The starting design was a 94-residue minibinder that laid its first two helices against a mostly helical site on a DUF6291 domain-containing protein from Bacillota.

Target: MNRKKSFILYHDYRQHLELLSDEEKGKLLMALFEYSEDGVIPDFDGMLKMAFSFIKAQIDRDAAKYAAVCEKNRENIQRRWKKEDAEA

Starting binder: NEEEKVEKLVDLAEKDNLEENLEMIENEKDEKKKKRQIFLLLLFIKAELKRNPYDKETKKFYINVLKELRKGGIDDPFYKKLIDELIEEIKEVN

This is the structural model for those sequences.
């Protein structure tokens, strides 16, 4: 389920986000959810656009690593089942 | 090698992201906003390189981006010093 997926906000982001206003922090947080869930790219500029772009890049990196691990695991399970059937 | 292919695509996207942010900084005409963008960029790069184990080729790409920023991005000795310090930090992880 897409809603069961999560994304990571790293502690090092705290210092970066303190450069944003409280309103910008709120806009950023919700945009990250909308991006992670639905792929929505906000129309941001300036500091807000930069913060979104770097955090998005990390979300994409984490999601790609997870997806690659899941595909490798699926392939290994299928090979194991095929091998076990042949030996049985 | 699907994992390797995925990692290479992510690396390309990250390089494109970095270049887009560099272009945004270059096009910023308000010196105060430009300096804040440069500072934020340096903070994100520093954190990214500590968090993620990039290979030597990718680290070299980041150094080249920082050199471009230093050359054309700002004429302020304080910010040039910050850039130089980050470049040296990246080299030390060798």
């Amino acid at each position: 389920m897409n809603r069961k997926k999560s994304f990571i906000l790293y502690h090092d982001y705290r210092q970066h986000l303190e450069l944003l206003s409280d309103e910008e922090k709120g806009k950023l947080l919700m945009a990250l959810f909308e991006y992670s869930e639905d792929g929505v790219i906000p129309d941001f500029d300036g500091m807000l656009k930069m913060a979104f772009s770097f955090i998005k890049a990390q979300i994409d990196r984490d999601a790609a690593k997870y997806a690659a691990v899941c595909e490798k695991n699926r392939e290994n399970i299928q090979r194991r089942w095929k091998k076990e059937d042949a030996e049985a | 090698n699907e994992e390797e292919k995925v990692e290479k695509l992510v690396d390309l996207a990250e390089k494109d992201n970095l270049e887009e942010n560099l272009e945004m900084i270059e096009n910023e005409k308000d010196e105060k906003k430009k300096k804040r963008q440069i500072f934020l960029l340096l903070l994100f790069i520093k954190a990214e390189l500590k968090r993620n184990p990039y290979d030597k080729e990718t680290k070299k790409f980041y150094i080249n981006v920082l050199k471009e920023l230093r050359k054309g991005g700002i004429d302020d000795p304080f910010y040039k010093k910050l850039i130089d310090e980050l470049i040296e930090e990246i080299k030390e992880v060798n």

Binder Leu40 and Phe44 sat centrally, among target His16, Leu19, Met47, Met50 and Phe54, with polar contacts to target Asp12, Ser53, Gln58 and Arg61 around them. All structures and outcomes here came from a prediction model, and no binding was measured. Below, mutated residues are the binder's, and the partners they touch are the target's.

## Candidate 1

Glutamine went in place of Glu3, phenylalanine in place of Gln37 and tyrosine in place of Ala47, which had touched target Ala68, Met47 and Asp12, respectively. The candidate ranked lower. Phe37 added Gly46 and Met50, while Tyr47 reached Gln15 and His16. Binder Leu43 lost Gln15, so the tyrosine may have crowded that edge.

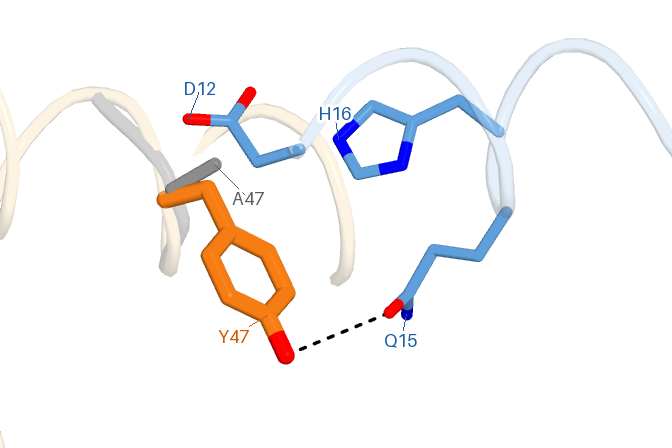
Tyrosine in place of Ala47 beside target Asp12, Gln15 and His16, with the old side chain gray, the new orange and target residues blue. The close-ups each come from a single predicted structure, whose polar contacts are dashed; the text goes by what most predictions agree on, which may be fewer bonds.

## Candidate 2

Glutamine was tried in place of both Asn21, which touched target Met50 and hydrogen-bonded to Ser53, and Asn52, which hydrogen-bonded to Gln58. Predicted affinity fell sharply. The model could not place the binder reliably; perhaps a longer amide no longer fitted.

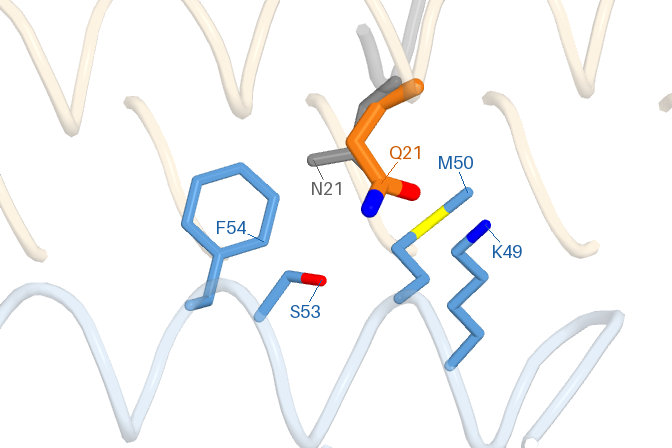
Glutamine in place of Asn21, with target Lys49, Met50, Ser53 and Phe54.

## Candidate 3

Glutamine in place of Asn21, the partner of target Met50 and Ser53, came with tyrosine in place of Glu3 (against Ala68) and histidine in place of Ala47 (against Asp12). This was a far poorer predicted binder, again with no dependable pose. The shared Gln21 became a suspect, though it was never tested alone.

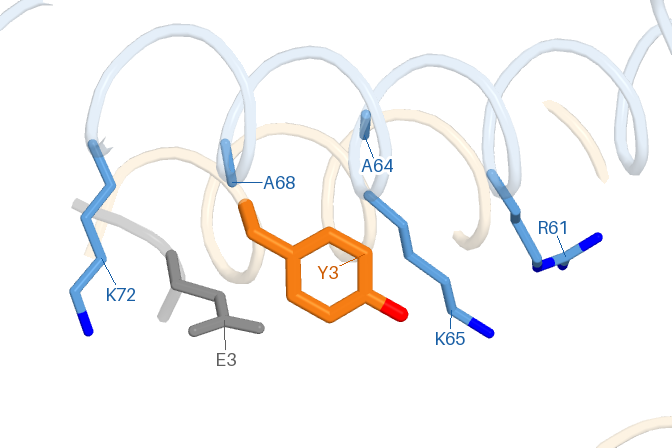
Tyrosine in place of Glu3, with target Arg61, Ala64, Lys65, Ala68 and Lys72.

## Candidate 4

Leucine went in place of both Val10, against target Arg61, and Gln37, against Met47. The pair was predicted to improve binding and entered the parent sequence, the base for further mutations. Leu10 added Asp60, and Leu37 covered Gly46, Met47 and Met50. A nonpolar side chain plausibly suited those methionines, although Phe37 had reached them too in a losing combination.

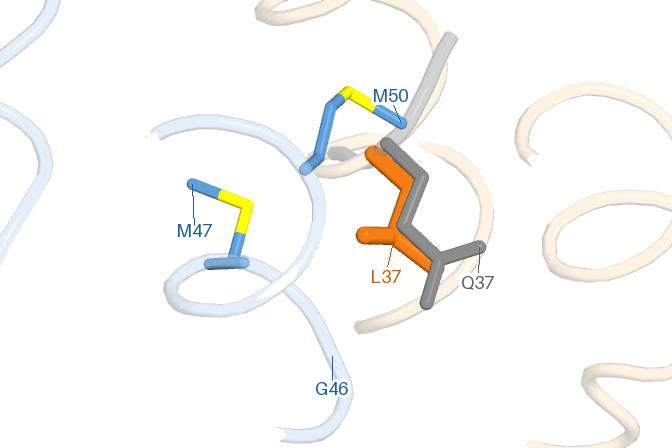
Leucine in place of Gln37, with target Gly46, Met47 and Met50.

## Candidate 5

This candidate had leucine in place of Asn17 (hydrogen-bonded to target Ser53), methionine in place of Leu41 (against Met50 and Phe54) and lysine in place of Glu68 (off the interface). It ranked higher, and all three were kept. Leu17 traded the hydrogen bond for packing against Ser53 and Phe54, Met41 retained the old partners, and binder Ile45 also met Phe54. Better burial of that ring may explain the gain.

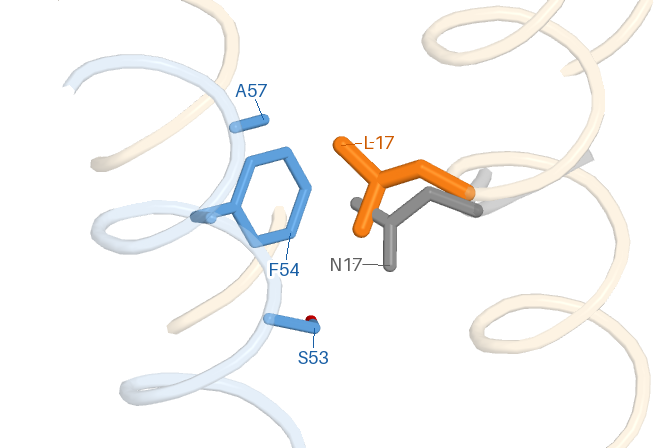
Leucine in place of Asn17, with target Ser53, Phe54 and Ala57.

## Candidate 6

Lysine went in place of Glu14, by then only grazing target Ala57, and in place of Ile25, which rested on Met50. By the model, the result was much less likely to bind. Lys25 made no lasting contact, and Lys14 paired with target Glu18, outside the earlier site. Losing nonpolar cover on Met50 may have helped shift the pose.

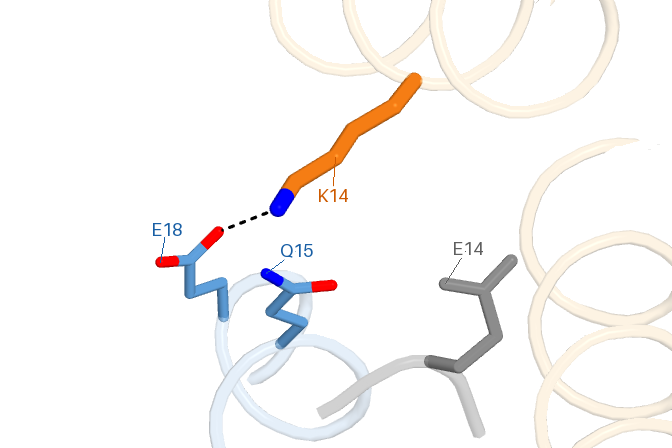
Lysine in place of Glu14, with target Gln15 and Glu18 and the old binder laid onto the new pose.

## Candidate 7

Isoleucine in place of Glu14, near target Ala57, accompanied glutamate in place of Phe44, which contacted Tyr13, His16, Ala51, Phe54 and Ile55. Predicted affinity fell. Ile14 settled against Ala57, but Glu44 kept only Phe54 and a hydrogen bond to His16. A carboxylate was probably ill suited to this largely nonpolar pocket.

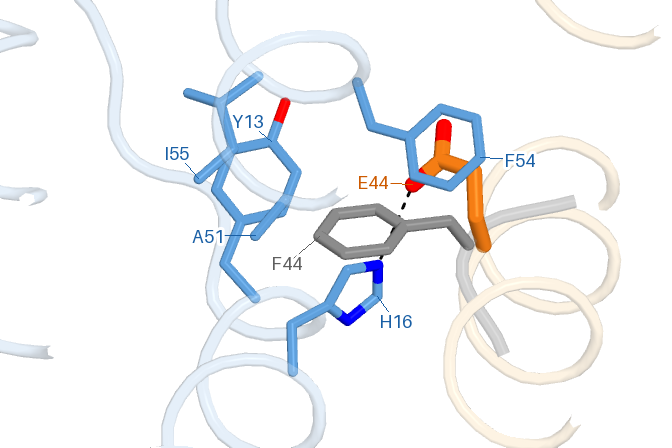
Glutamate in place of Phe44, with target Tyr13, His16, Ala51, Phe54 and Ile55.

## Candidate 8

The mutations were alanine in place of Asp11 (salt-bridged to target Arg61), isoleucine in place of Met24 (against Gly46, Lys49 and Met50) and threonine in place of Ile90 (off the interface). The ranking hardly moved, so the parent stayed. The bridge vanished and Ile24 kept only Lys49, suggesting that the lost contacts were dispensable or offset by new packing elsewhere.

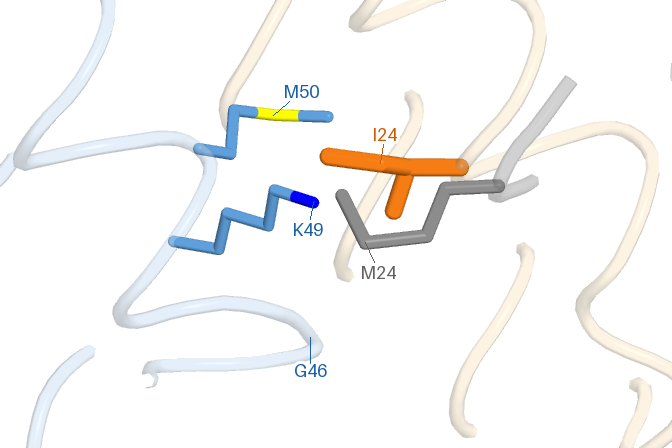
Isoleucine in place of Met24, with target Gly46, Lys49 and Met50.

## Candidate 9

Methionine stood in place of Phe39, against target Leu19, and serine in place of Glu48, which brushed Phe54 and Gln58. Predicted affinity was about level. Met39 still covered Leu19, and Ser48 apparently gave up little by losing touch with the target.

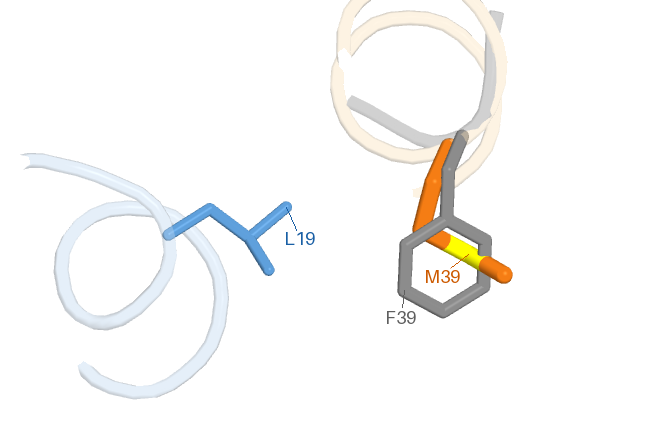
Methionine in place of Phe39, with target Leu19.

## Candidate 10

Methionine went in place of Ile45 (against target Phe54), serine in place of Ala47 (against Asp12) and valine in place of Asn52 (hydrogen-bonded to Gln58). This better predicted binder became the parent sequence. Met45 stayed on Phe54, Ser47 hydrogen-bonded to Asp12 and His16, and Val52 leaned on Arg61. Binder Glu48 and Lys50 gained salt bridges to Arg61 and Asp12. The richer polar network probably helped, though no single mutation could be credited.

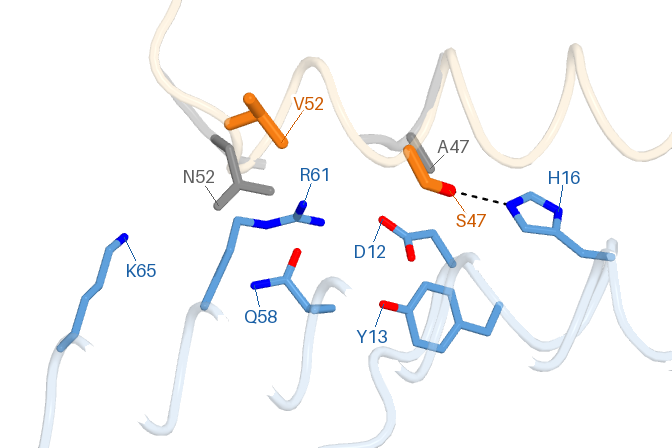
Serine in place of Ala47 and valine in place of Asn52, with target Asp12, Tyr13, His16, Gln58, Arg61 and Lys65.

## Candidate 11

Leucine in place of Asn21 and lysine in place of Ser47 changed the hydrogen-bond partners of target Ser53 and of Asp12 and His16. The pair was predicted to impair binding. Leu21 spread across Lys49, Met50, Ser53 and Phe54, while Lys47 lay against Tyr10, Asp12 and Tyr13 without a salt bridge. Wider packing apparently did not repay the lost hydrogen bonds.

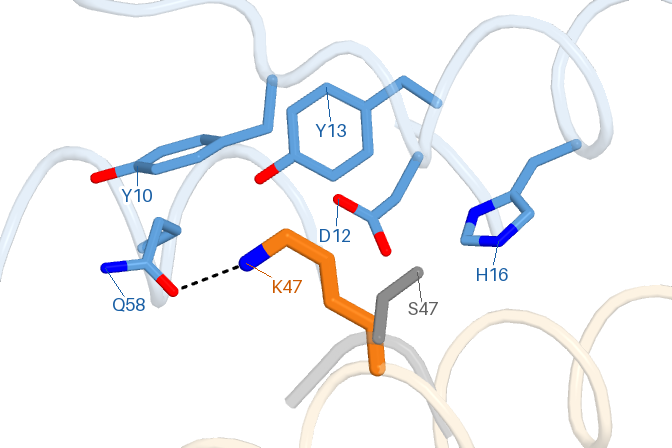
Lysine in place of Ser47, with target Tyr10, Asp12, Tyr13, His16 and Gln58.

## Candidate 12

Glutamine went in place of Glu3 (grazing target Lys72), aspartate in place of Phe39 (against Leu19) and valine in place of Lys50 (salt-bridged to Asp12). The candidate ranked alongside its parent. Gln3 met Ala68, Asp39 only skimmed Leu19 and Val50 lost the bridge, so these positions looked peripheral.

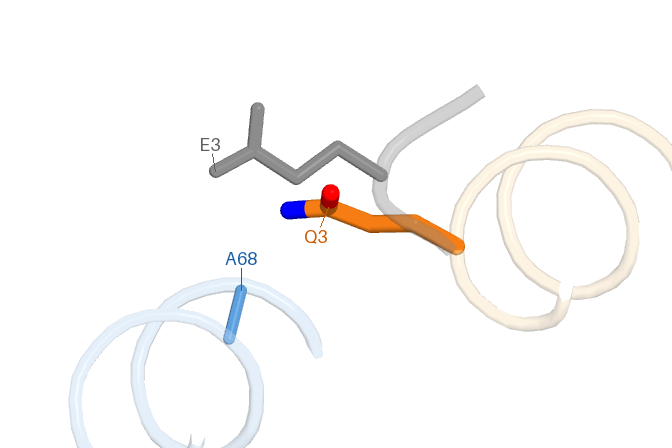
Glutamine in place of Glu3, with target Ala68 and the old binder laid onto the new pose.

## Candidate 13

Lysine in place of Leu40 was paired with isoleucine in place of Arg51. The leucine had nestled among target His16, Leu19, Met47 and Met50, while the arginine touched Tyr10 and Gln58 and salt-bridged to Asp12. Predicted affinity dropped steeply, and no trustworthy pose emerged. Burying a charge, losing the bridge, or both could have been responsible.

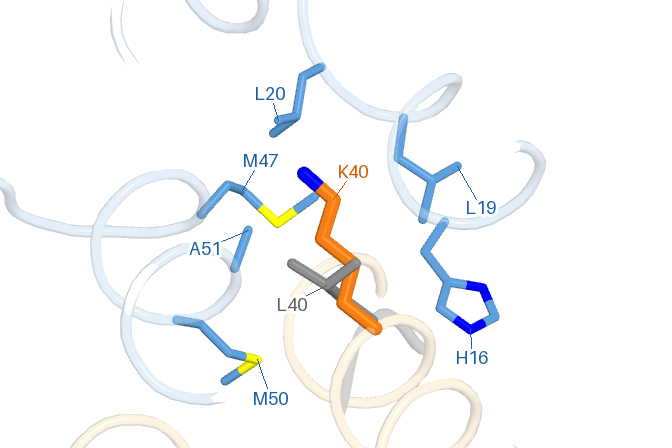
Lysine in place of Leu40, laid onto the earlier pose, with target His16, Leu19, Leu20, Met47, Met50 and Ala51.

## Candidate 14

Asparagine went in place of both Glu3 (near target Lys72) and Ile25 (against Met50), with lysine in place of Glu48 (against Phe54 and salt-bridged to Arg61). The candidate ranked lower. Asn3 and Asn25 made only glancing contacts, and Lys48 sat close to the positive Arg61. Repulsion and thinner cover on Met50 were both plausible costs.

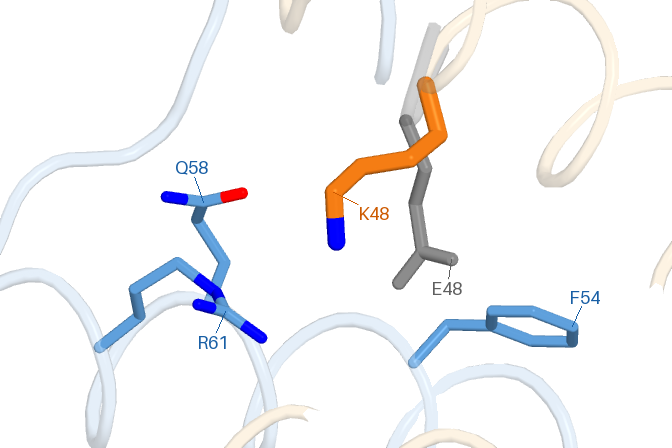
Lysine in place of Glu48, with target Phe54, Gln58 and Arg61.

## Candidate 15

Leucine was tried in place of Phe44, in the pocket between target Tyr13 and Phe54, with histidine in place of Arg51, the salt-bridge partner of Asp12. The model judged it less likely to bind. Leu44 touched His16, Met50 and Phe54 but missed Tyr13, Ala51 and Ile55, and His51 offered Asp12 only a hydrogen bond. Both side chains may have been too short.

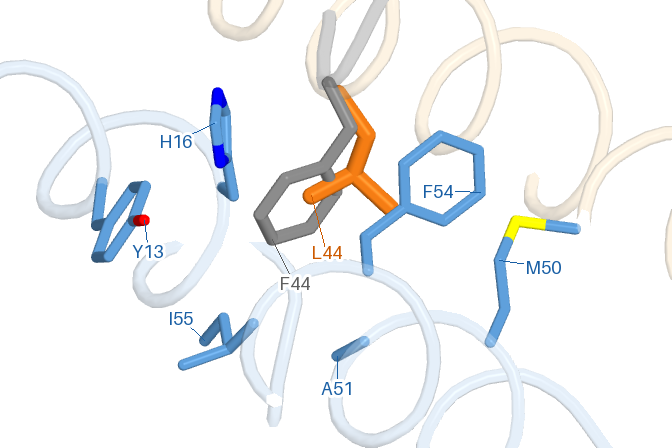
Leucine in place of Phe44, with target Tyr13, His16, Met50, Ala51, Phe54 and Ile55.

## Candidate 16

Methionine went in place of Leu17, against target Ser53 and Phe54, and arginine in place of Glu20, which had no stable partner. Predicted binding was essentially unchanged. Met17 made the same contacts and Arg20 found none, suggesting that either nonpolar side chain served at 17.

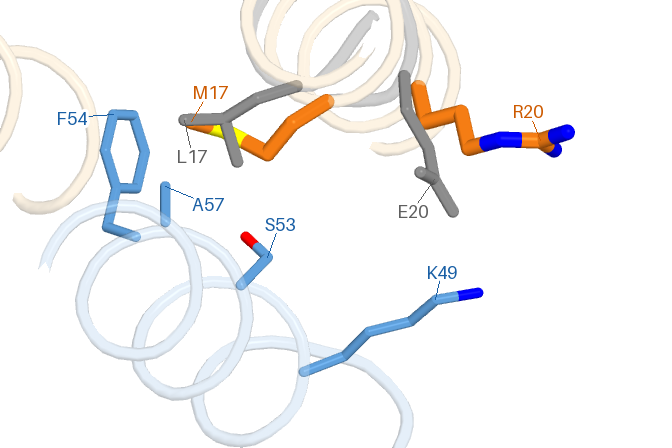
Methionine in place of Leu17 and arginine in place of Glu20, with target Lys49, Ser53, Phe54 and Ala57.

## Candidate 17

This one had glutamine in place of Leu18 (against target Phe54), tryptophan in place of Phe39 (against Leu19) and aspartate in place of Glu48 (against Phe54 and bridged to Arg61). It was a comparable predicted binder. Gln18 and Trp39 kept the old partners and Asp48 preserved the salt bridge, which probably explained the tolerance.

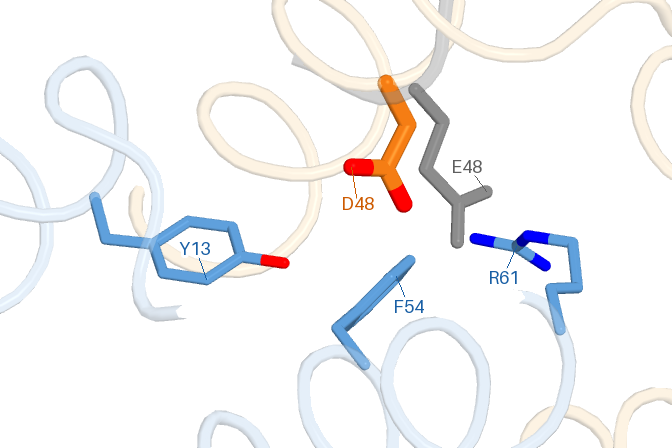
Aspartate in place of Glu48, with target Tyr13, Phe54 and Arg61.

## Candidate 18

Arginine went in place of Glu14, now salt-bridged to target Arg61; tryptophan in place of Arg36, which touched Met47 and hydrogen-bonded to the Leu19 backbone; and tyrosine in place of Leu40, amid His16, Leu19, Met47 and Met50. The candidate ranked far lower. Arg14 faced a like charge, and Trp36 lost the hydrogen bond. Tyr40 reached further, to Leu20 and Ala51, but binder Phe44 lost Tyr13 and Ile55, hinting at an overfilled core.

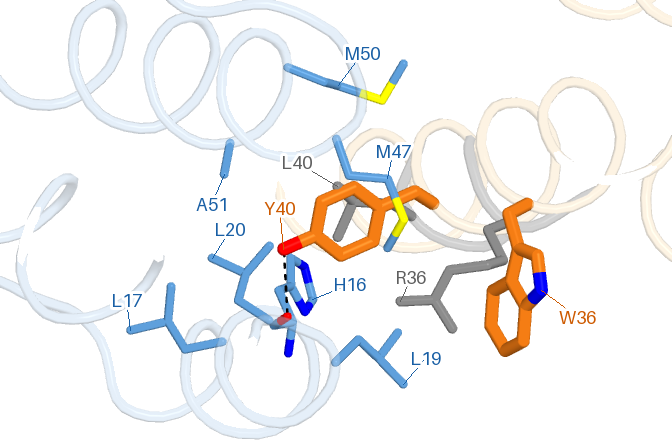
Tyrosine in place of Leu40 and tryptophan in place of Arg36, with target His16, Leu17, Leu19, Leu20, Met47, Met50 and Ala51.

## Candidate 19

Alanine went in place of Leu10 (against target Arg61), arginine in place of Leu18 (against Phe54) and tryptophan in place of Met41 (against Met50 and Phe54). Predicted affinity fell. Trp41 kept both partners, but Ala10 scarcely reached Arg61 and Arg18 left Phe54, so lost packing was a likely cause.

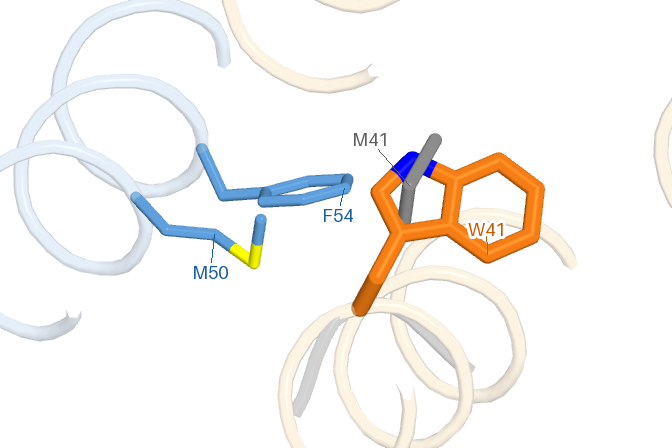
Tryptophan in place of Met41, with target Met50 and Phe54.

## What the target wants

Candidate 10 was the best overall, ranking far above the start with a confidently predicted interface. It carried Leu10, Leu17, Leu37, Met41, Met45, Ser47, Val52 and Lys68 as its mutations.

Final binder: NEEEKVEKLLDLAEKDLLEENLEMIENEKDEKKKKRLIFLMLLFMKSELKRVPYDKETKKFYINVLKKLRKGGIDDPFYKKLIDELIEEIKEVN

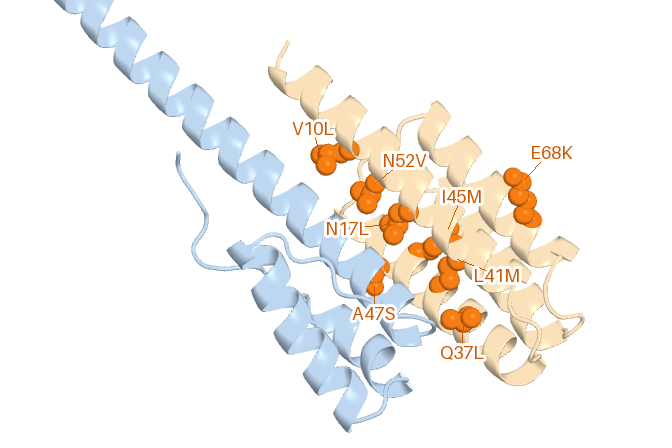
The final complex, with the target pale blue, the binder pale orange and side chains differing from the start as orange spheres.

Mutations always came in groups, so each position's role was inferred. The predictions favored a closely fitted nonpolar core of binder Leu40 and Phe44, with leucine, isoleucine or methionine at 17, 25, 37, 41 and 45 covering target Met47, Met50 and Phe54. Around it they favored short hydrogen-bonding side chains, Asn21 for target Ser53 and Ser47 for Asp12 and His16, plus Arg51 opposite Asp12. Near target Arg61, they preferred acids at binder 14 and 48 and nonpolar packing from Leu10 and Val52. Binder position 39 tolerated very different side chains.

By the model, the things to avoid were charge or a size mismatch at binder 40 and 44, polar residues at 25, larger side chains at 21 and 47, and positive charge facing target Arg61.